Side-chain swaps in a nanobody directed at a SnoaL-like protein

An arginine on one helix stands out in the binding site of the target, a SnoaL-like domain-containing protein from Nocardioides. Hydrophobic and acidic residues lie nearby, and a strand and loops complete the surface. All structures and binding outcomes here come from computation, not from experiment.

Target sequence: MDDPVVAQLAAYNAHDVDGFVACYAVDAVVTSGDGRSLMTGHAEMRDAYSRLFAHHADVHADVIERLCERDWVVDHERVLTGGETTGYVVAYQVRDGVISRVVILGD

Starting nanobody: QVQLQESGGGLVQPGGSLRLSCAASGTDLSVLAMGWYRQAPGKERELVASINARGDTDYAESVEGRFTISRDNVKNTLYLQMNSLKPEDTAMYYCRDLIFGSWGQGTQVTVSS

Predicted structure:
Amino acid sequence: MDDPVVAQLAAYNAHDVDGFVACYAVDAVVTSGDGRSLMTGHAEMRDAYSRLFAHHADVHADVIERLCERDWVVDHERVLTGGETTGYVVAYQVRDGVISRVVILGD
Amino acid sequence: QVQLQESGGGLVQPGGSLRLSCAASGTDLSVLAMGWYRQAPGKERELVASINARGDTDYAESVEGRFTISRDNVKNTLYLQMNSLKPEDTAMYYCRDLIFGSWGQGTQVTVSS
Repeated sequence: MDDPVVAQLAAYNAHDVDGFVACYAVDAVVTSGDGRSLMTGHAEMRDAYSRLFAHHADVHADVIERLCERDWVVDHERVLTGGETTGYVVAYQVRDGVISRVVILGD
Repeated sequence: QVQLQESGGGLVQPGGSLRLSCAASGTDLSVLAMGWYRQAPGKERELVASINARGDTDYAESVEGRFTISRDNVKNTLYLQMNSLKPEDTAMYYCRDLIFGSWGQGTQVTVSS
């Protein structure tokens, strides 16, 4: 997998929970910008994203801009959910070909 | 469609207590990280308390020891117990899904001396 951040976006937009989670390290950590733990590991991610996709058939994310430096990718995303679009800034750390950390910086 | 509806705000004297509720529909709070934010007039929203799916909680220093976040997964409802209220706690309070970004409508808390 050449770019797990690109692959996870494709899986997200296909509402493919298994494909999405496979882009992440088994112990991947998702935090807020101030370090608060939001999710850890495949089981929590699978639970959260499977329910998101089940509740919102229209959910779709577009990457507006992407910045890359070393093992970090920072995406400005716009996400459609329930007919409304919201902007996010998300940082992804890639280690060993999978996403090991996610920081949800702004909204 | 996700809906978060806050209630329980009101006018209270300094030293008093209030319990805020956030009822959720279109989402399952048991698998989310949730937070309570507040916004005083002329200020930015600030995160005052959070709880993740594992039950780990975190608090802003300004409310530590006075506020308690909790969740009832059967009722799909998030709570904020606010004790020892101060005039500085006066704000509009919002609940929020910290993973997917959904916001509630807000409930006003006014602490008058």

Numbering is sequential along each chain and follows no antibody scheme. Each step makes one swap in the nanobody and compares the result with the incumbent, the best design up to that point.

Step 1. Asp58Glu, in CDR2, leaves predicted binding essentially unchanged. Either acid rests against the target's loop residue Arg36 and forms a salt bridge with it, so the extra methylene appears to add little. The starting design remains the incumbent.

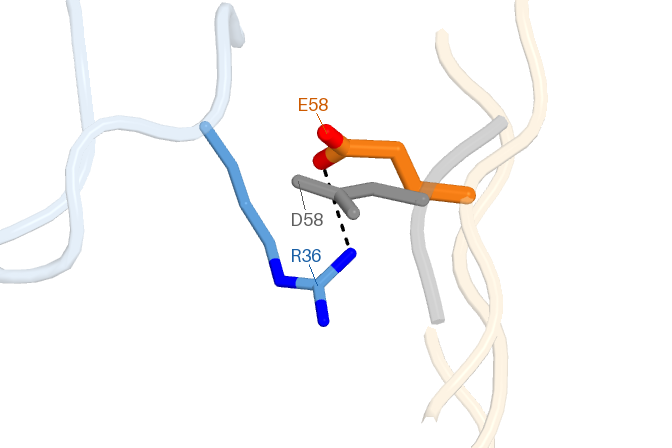
Asp58Glu beside target Arg36, with the old side chain in gray, the new one in orange and target residues in blue. The close-ups each come from a single predicted structure, whose polar contacts are dashed; some don't hold up in repeat predictions, and the text doesn't count them.

Step 2. Arg96His, in CDR3, is predicted to be advantageous and gives a new incumbent. Arg96 touches and ion-pairs with Asp107 at the target's C-terminus, whereas histidine has no persistent target contact. The hydrogen bond from nanobody Ser50 to target Arg36 also disappears. These losses do not explain the gain, but they suggest that the terminal salt bridge is dispensable.

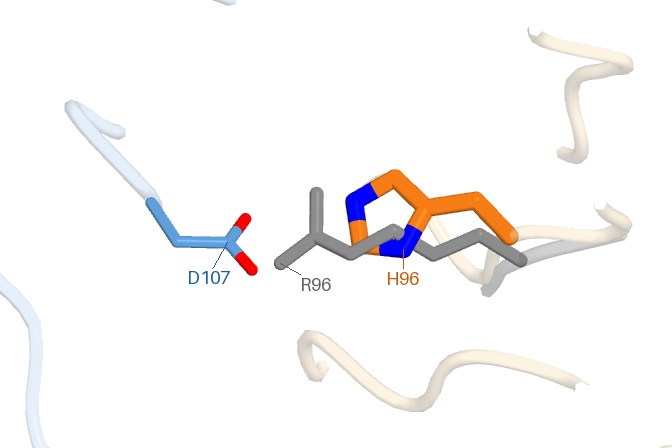
Arg96His with target Asp107.

Step 3. With Val31Ser, in CDR1, the nanobody is less likely to bind, by the model, and the swap is dropped. Valine lies against Asp47, Ala48 and Arg51 on the target helix; serine no longer reaches Arg51. Nanobody Ile99 gains a contact with target Leu38, but this apparently cannot replace valine's branched, nonpolar surface.

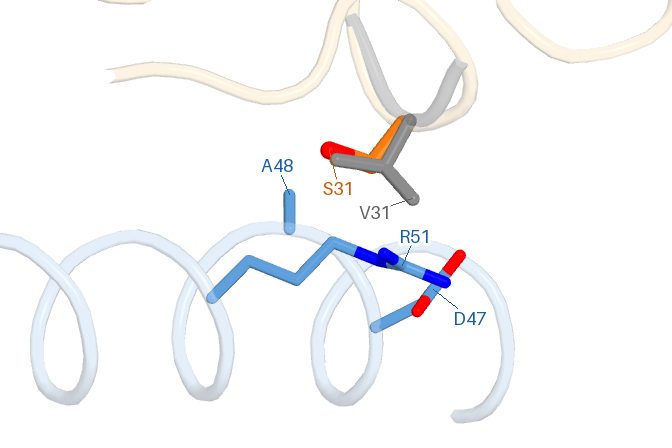
Val31Ser with target Asp47, Ala48 and Arg51.

Step 4. Ala33Phe, in CDR1, is predicted to be severely damaging and is discarded. Alanine sits against the target's strand residue Leu38, and with phenylalanine the complex cannot be modelled reliably. A plausible reading is that the space fits a methyl group but not a ring.

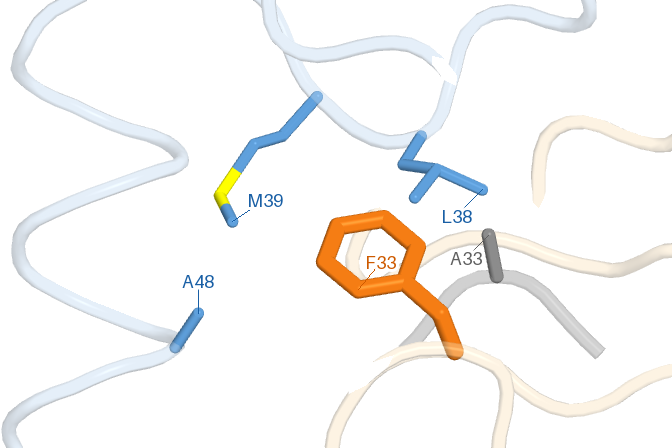
Ala33Phe with target Leu38, Met39 and Ala48.

Step 5. Asp58Ala is predicted to be tolerated, with no clear gain, so the incumbent stays. The salt bridge to target Arg36 is lost, but alanine still touches that residue and hydrogen-bonds to it through its own backbone, while nanobody Ser50 recovers its bond to Arg36. These contacts may compensate; either way, a charge at position 58 seems optional in this background.

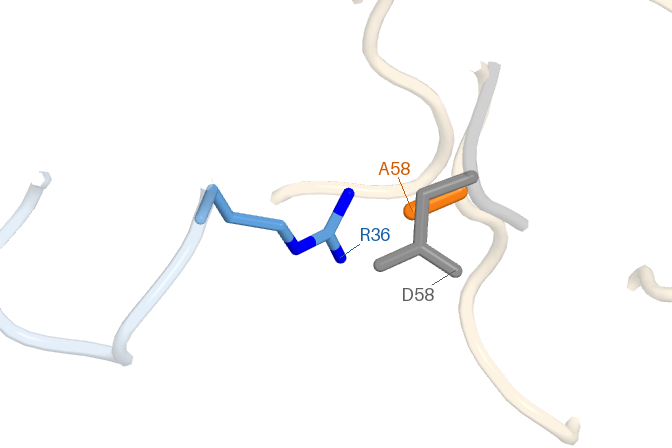
Asp58Ala with target Arg36.

Step 6. Predicted binding is improved by Ser50Tyr, in CDR2, which is carried forward. Serine only grazes target Arg36, whereas tyrosine lies against it and hydrogen-bonds to the backbone of target Ser37. An aromatic face is a good partner for arginine's long, flat-ended side chain, which may account for the gain. Elsewhere, nanobody Ser30 gains a hydrogen bond to target Arg51, and Asp58 loses its close packing with Arg36.

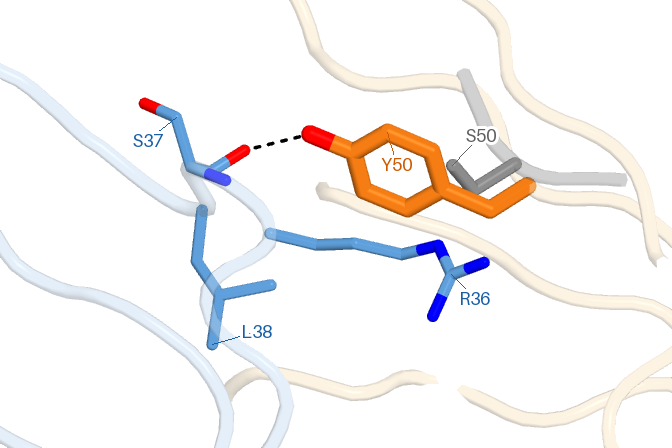
Ser50Tyr with target Arg36, Ser37 and Leu38.

Step 7. The Thr27Tyr variant, altered in CDR1, is predicted to bind more weakly and is set aside. Both side chains merely brush target His55, so the ring earns no new contact. The bond between nanobody Ser30 and target Arg51 is lost, perhaps because the loop shifts.

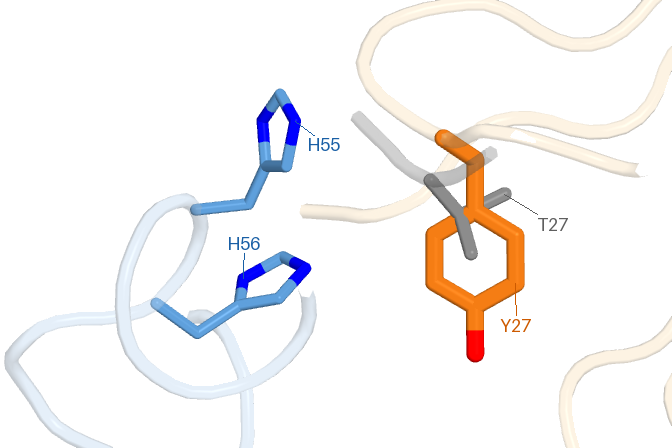
Thr27Tyr with target His55 and His56.

Step 8. Arg54Met, in CDR2, sharply reduces predicted binding and is not kept. In the incumbent, arginine forms a salt bridge with target Glu44 and hydrogen bonds with target Ser37 and Thr40. Methionine still touches Glu44 but has neither charge nor donor groups, which suggests that the polar tip matters more than the long chain.

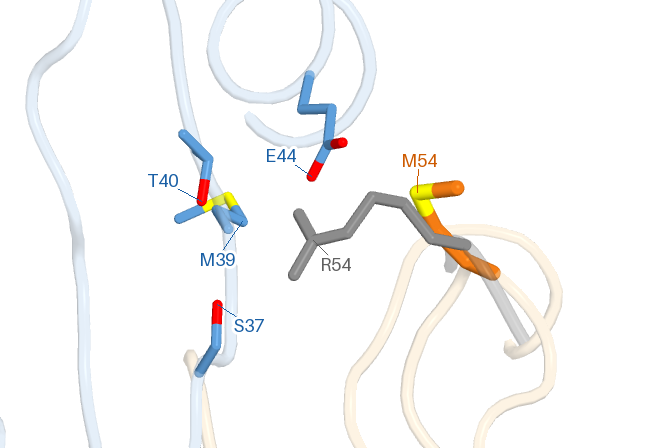
Arg54Met with target Ser37, Met39, Thr40 and Glu44.

Step 9. Ser30Ile, in CDR1, makes the nanobody much less likely to bind, by the model, and the incumbent stands. Serine hydrogen-bonds to target Arg51, while isoleucine makes no lasting contact with the target. Both the missing hydroxyl and the awkward fit of a branched side chain in this loop could contribute.

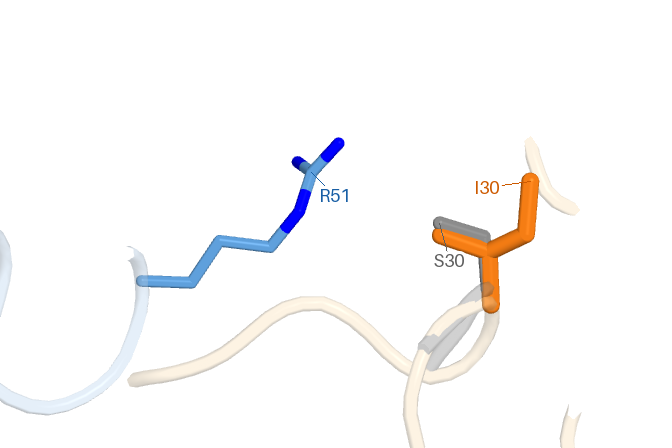
Ser30Ile with target Arg51.

Step 10. Phe100Ile, in CDR3, is predicted to be highly damaging and is rejected. The phenylalanine ring nestles among target Ala48, Tyr49 and Leu52, and its backbone hydrogen-bonds to target Tyr88. With isoleucine, no dependable binding arrangement emerges. Hydrophobicity alone seems insufficient, and the patch probably needs the reach and flat shape of the ring.

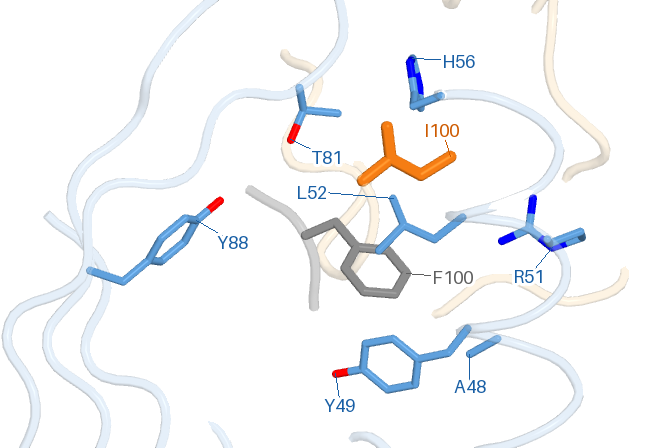
Phe100Ile with target Ala48, Tyr49, Leu52, Tyr88 and neighboring residues.

Step 11. Predicted binding is greatly reduced by Ile99Phe, in CDR3, so isoleucine stays. It contacts target Met39, a natural partner for an aliphatic side chain. The phenylalanine variant cannot be placed on the target with confidence, so crowding by the larger ring is only an inference.

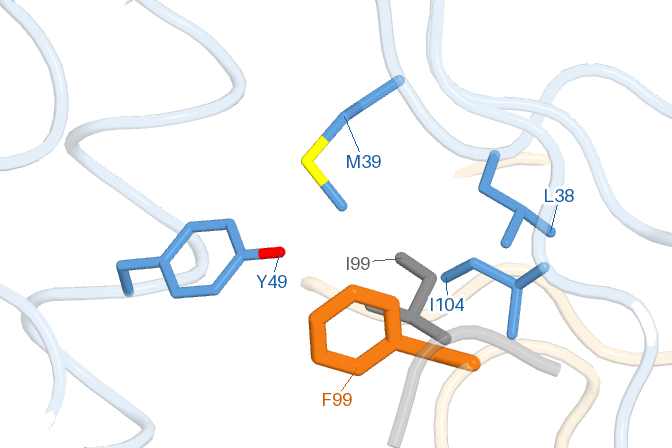
Ile99Phe with target Leu38, Met39, Tyr49 and Ile104.

Step 12. The Asp28Glu variant, altered in CDR1, is predicted to bind more weakly and is not adopted. Both acids touch target Arg51 and form a salt bridge with it, but with glutamate the neighboring Ser30 loses its bond to that arginine. The longer chain may keep the charge pair at the cost of local fit.

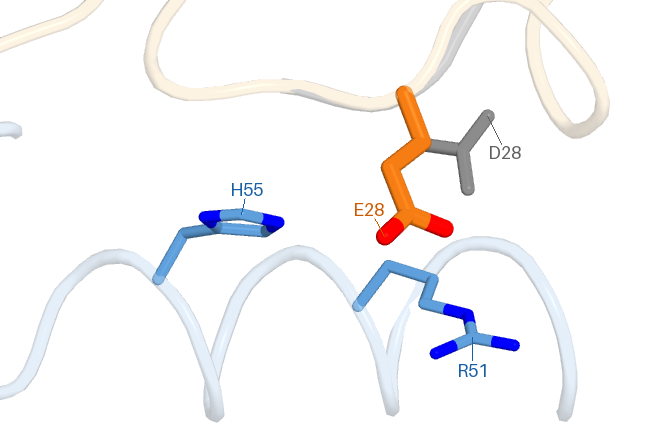
Asp28Glu with target Arg51 and His55.

Step 13. Arg54Tyr is predicted to be strongly damaging, and arginine is retained. No trustworthy complex is obtained, so the new contacts are unknown. Tyrosine can donate a hydrogen bond but, like methionine, offers target Glu44 no positive charge, which is consistent with a need for arginine's polar network.

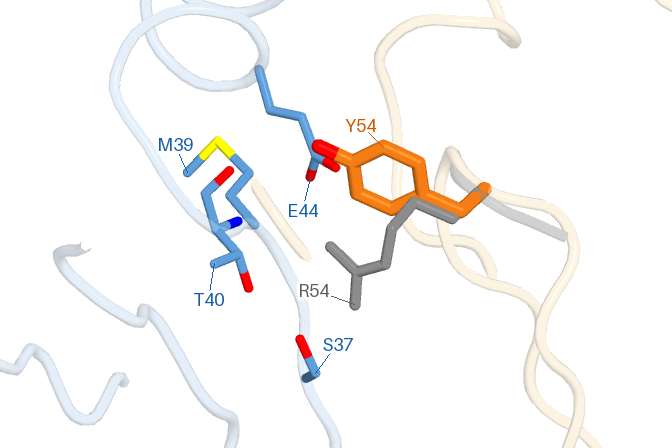
Arg54Tyr, laid onto the earlier design's pose, with target Ser37, Met39, Thr40 and Glu44.

Step 14. The Gly26Phe variant, altered in CDR1, is predicted to bind more tightly and becomes the incumbent. The residue keeps its backbone hydrogen bond to the target's loop residue His56 and now also rests against it, plausibly adding buried surface where glycine offers no side chain. Nanobody Gln1 gains a contact with target Gly82. The bond from Ser30 to target Arg51 is lost here too, so its loss alone may not explain steps 7, 9 and 12.

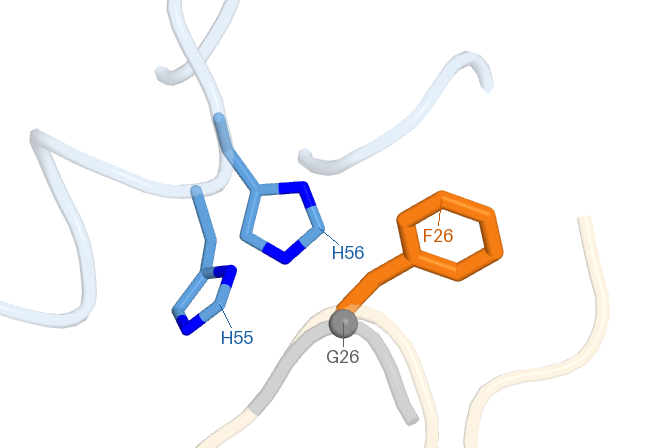
Gly26Phe with target His55 and His56.

Step 15. With Tyr50Phe the nanobody is more likely to bind, by the model, and the incumbent changes accordingly. Removing the hydroxyl ends the hydrogen bond to the target's Ser37 backbone, but the ring stays against Arg36 and now meets Leu38 as well. Nanobody Gln1 loses its contact with target Gly82. Together with step 6, this suggests that the benefit at position 50 comes from the ring.

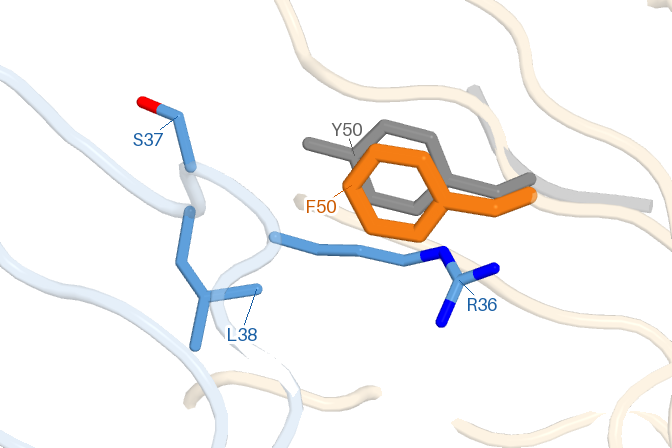
Tyr50Phe with target Arg36, Ser37 and Leu38.

Step 16. Asp28Arg lowers predicted binding steeply and is abandoned. The new side chain still touches target Arg51, but the salt bridge gives way to like charges in close proximity, which probably repel. Nanobody Phe26 also loses its backbone bond to target His56.

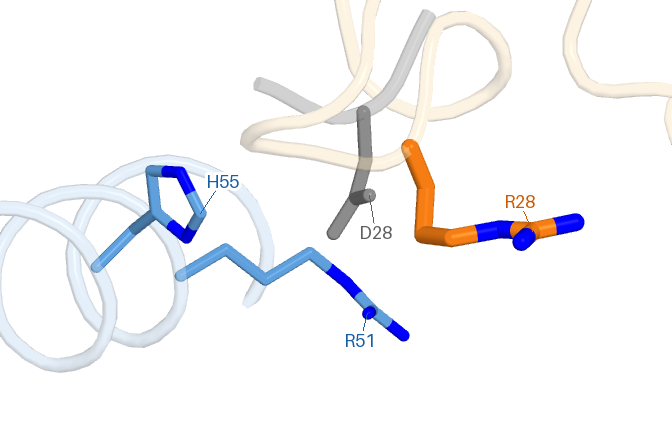
Asp28Arg with target Arg51 and His55.

Step 17. The Asp28Asn variant is predicted to bind far more weakly, so aspartate remains. Asparagine has nearly the same size and still touches target Arg51, yet forms no salt bridge. The series at this position implies that negative charge matters most and that the shorter acid fits better.

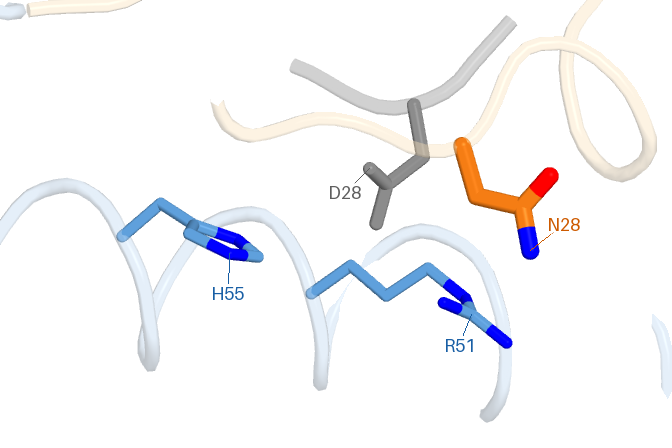
Asp28Asn with target Arg51 and His55.

The best design overall comes from step 15 and differs from the start by Gly26Phe, Ser50Phe (by way of tyrosine) and Arg96His. It is much more likely to bind than the start, by the model, and its interface is predicted with confidence. In this complex Phe26 keeps its backbone bond to target His56, although its side-chain contact is not consistently seen.

Final nanobody: QVQLQESGGGLVQPGGSLRLSCAASFTDLSVLAMGWYRQAPGKERELVAFINARGDTDYAESVEGRFTISRDNVKNTLYLQMNSLKPEDTAMYYCHDLIFGSWGQGTQVTVSS

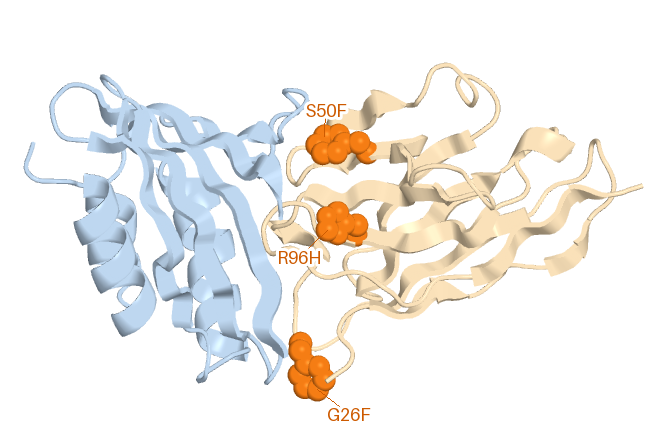
The whole final complex, with the target in pale blue, the nanobody in pale orange and the side chains that differ from the start as orange spheres.

Against this target, the predictions favor a hydrophobic center flanked by matched charges. At the center, the nanobody needs the Phe100 ring against target Ala48, Tyr49 and Leu52, aliphatic Ile99 against Met39, small Ala33 against Leu38, and nonpolar Val31 on the helix. On the flanks, it needs the short acid Asp28 for target Arg51 and the positive, hydrogen-bonding Arg54 for Glu44. Phenylalanine is favored at position 50, against target Arg36 and Leu38, and at position 26, beside His56. Histidine is preferred to arginine at 96, and position 58 accepts either acid or alanine, at least alongside Ser50.

The predictions argue against neutralizing, reversing or lengthening Asp28, removing the charge at 54, introducing large rings at 27, 33 or 99, replacing Ser30 with a bulky hydrophobe, and trimming Val31 or Phe100.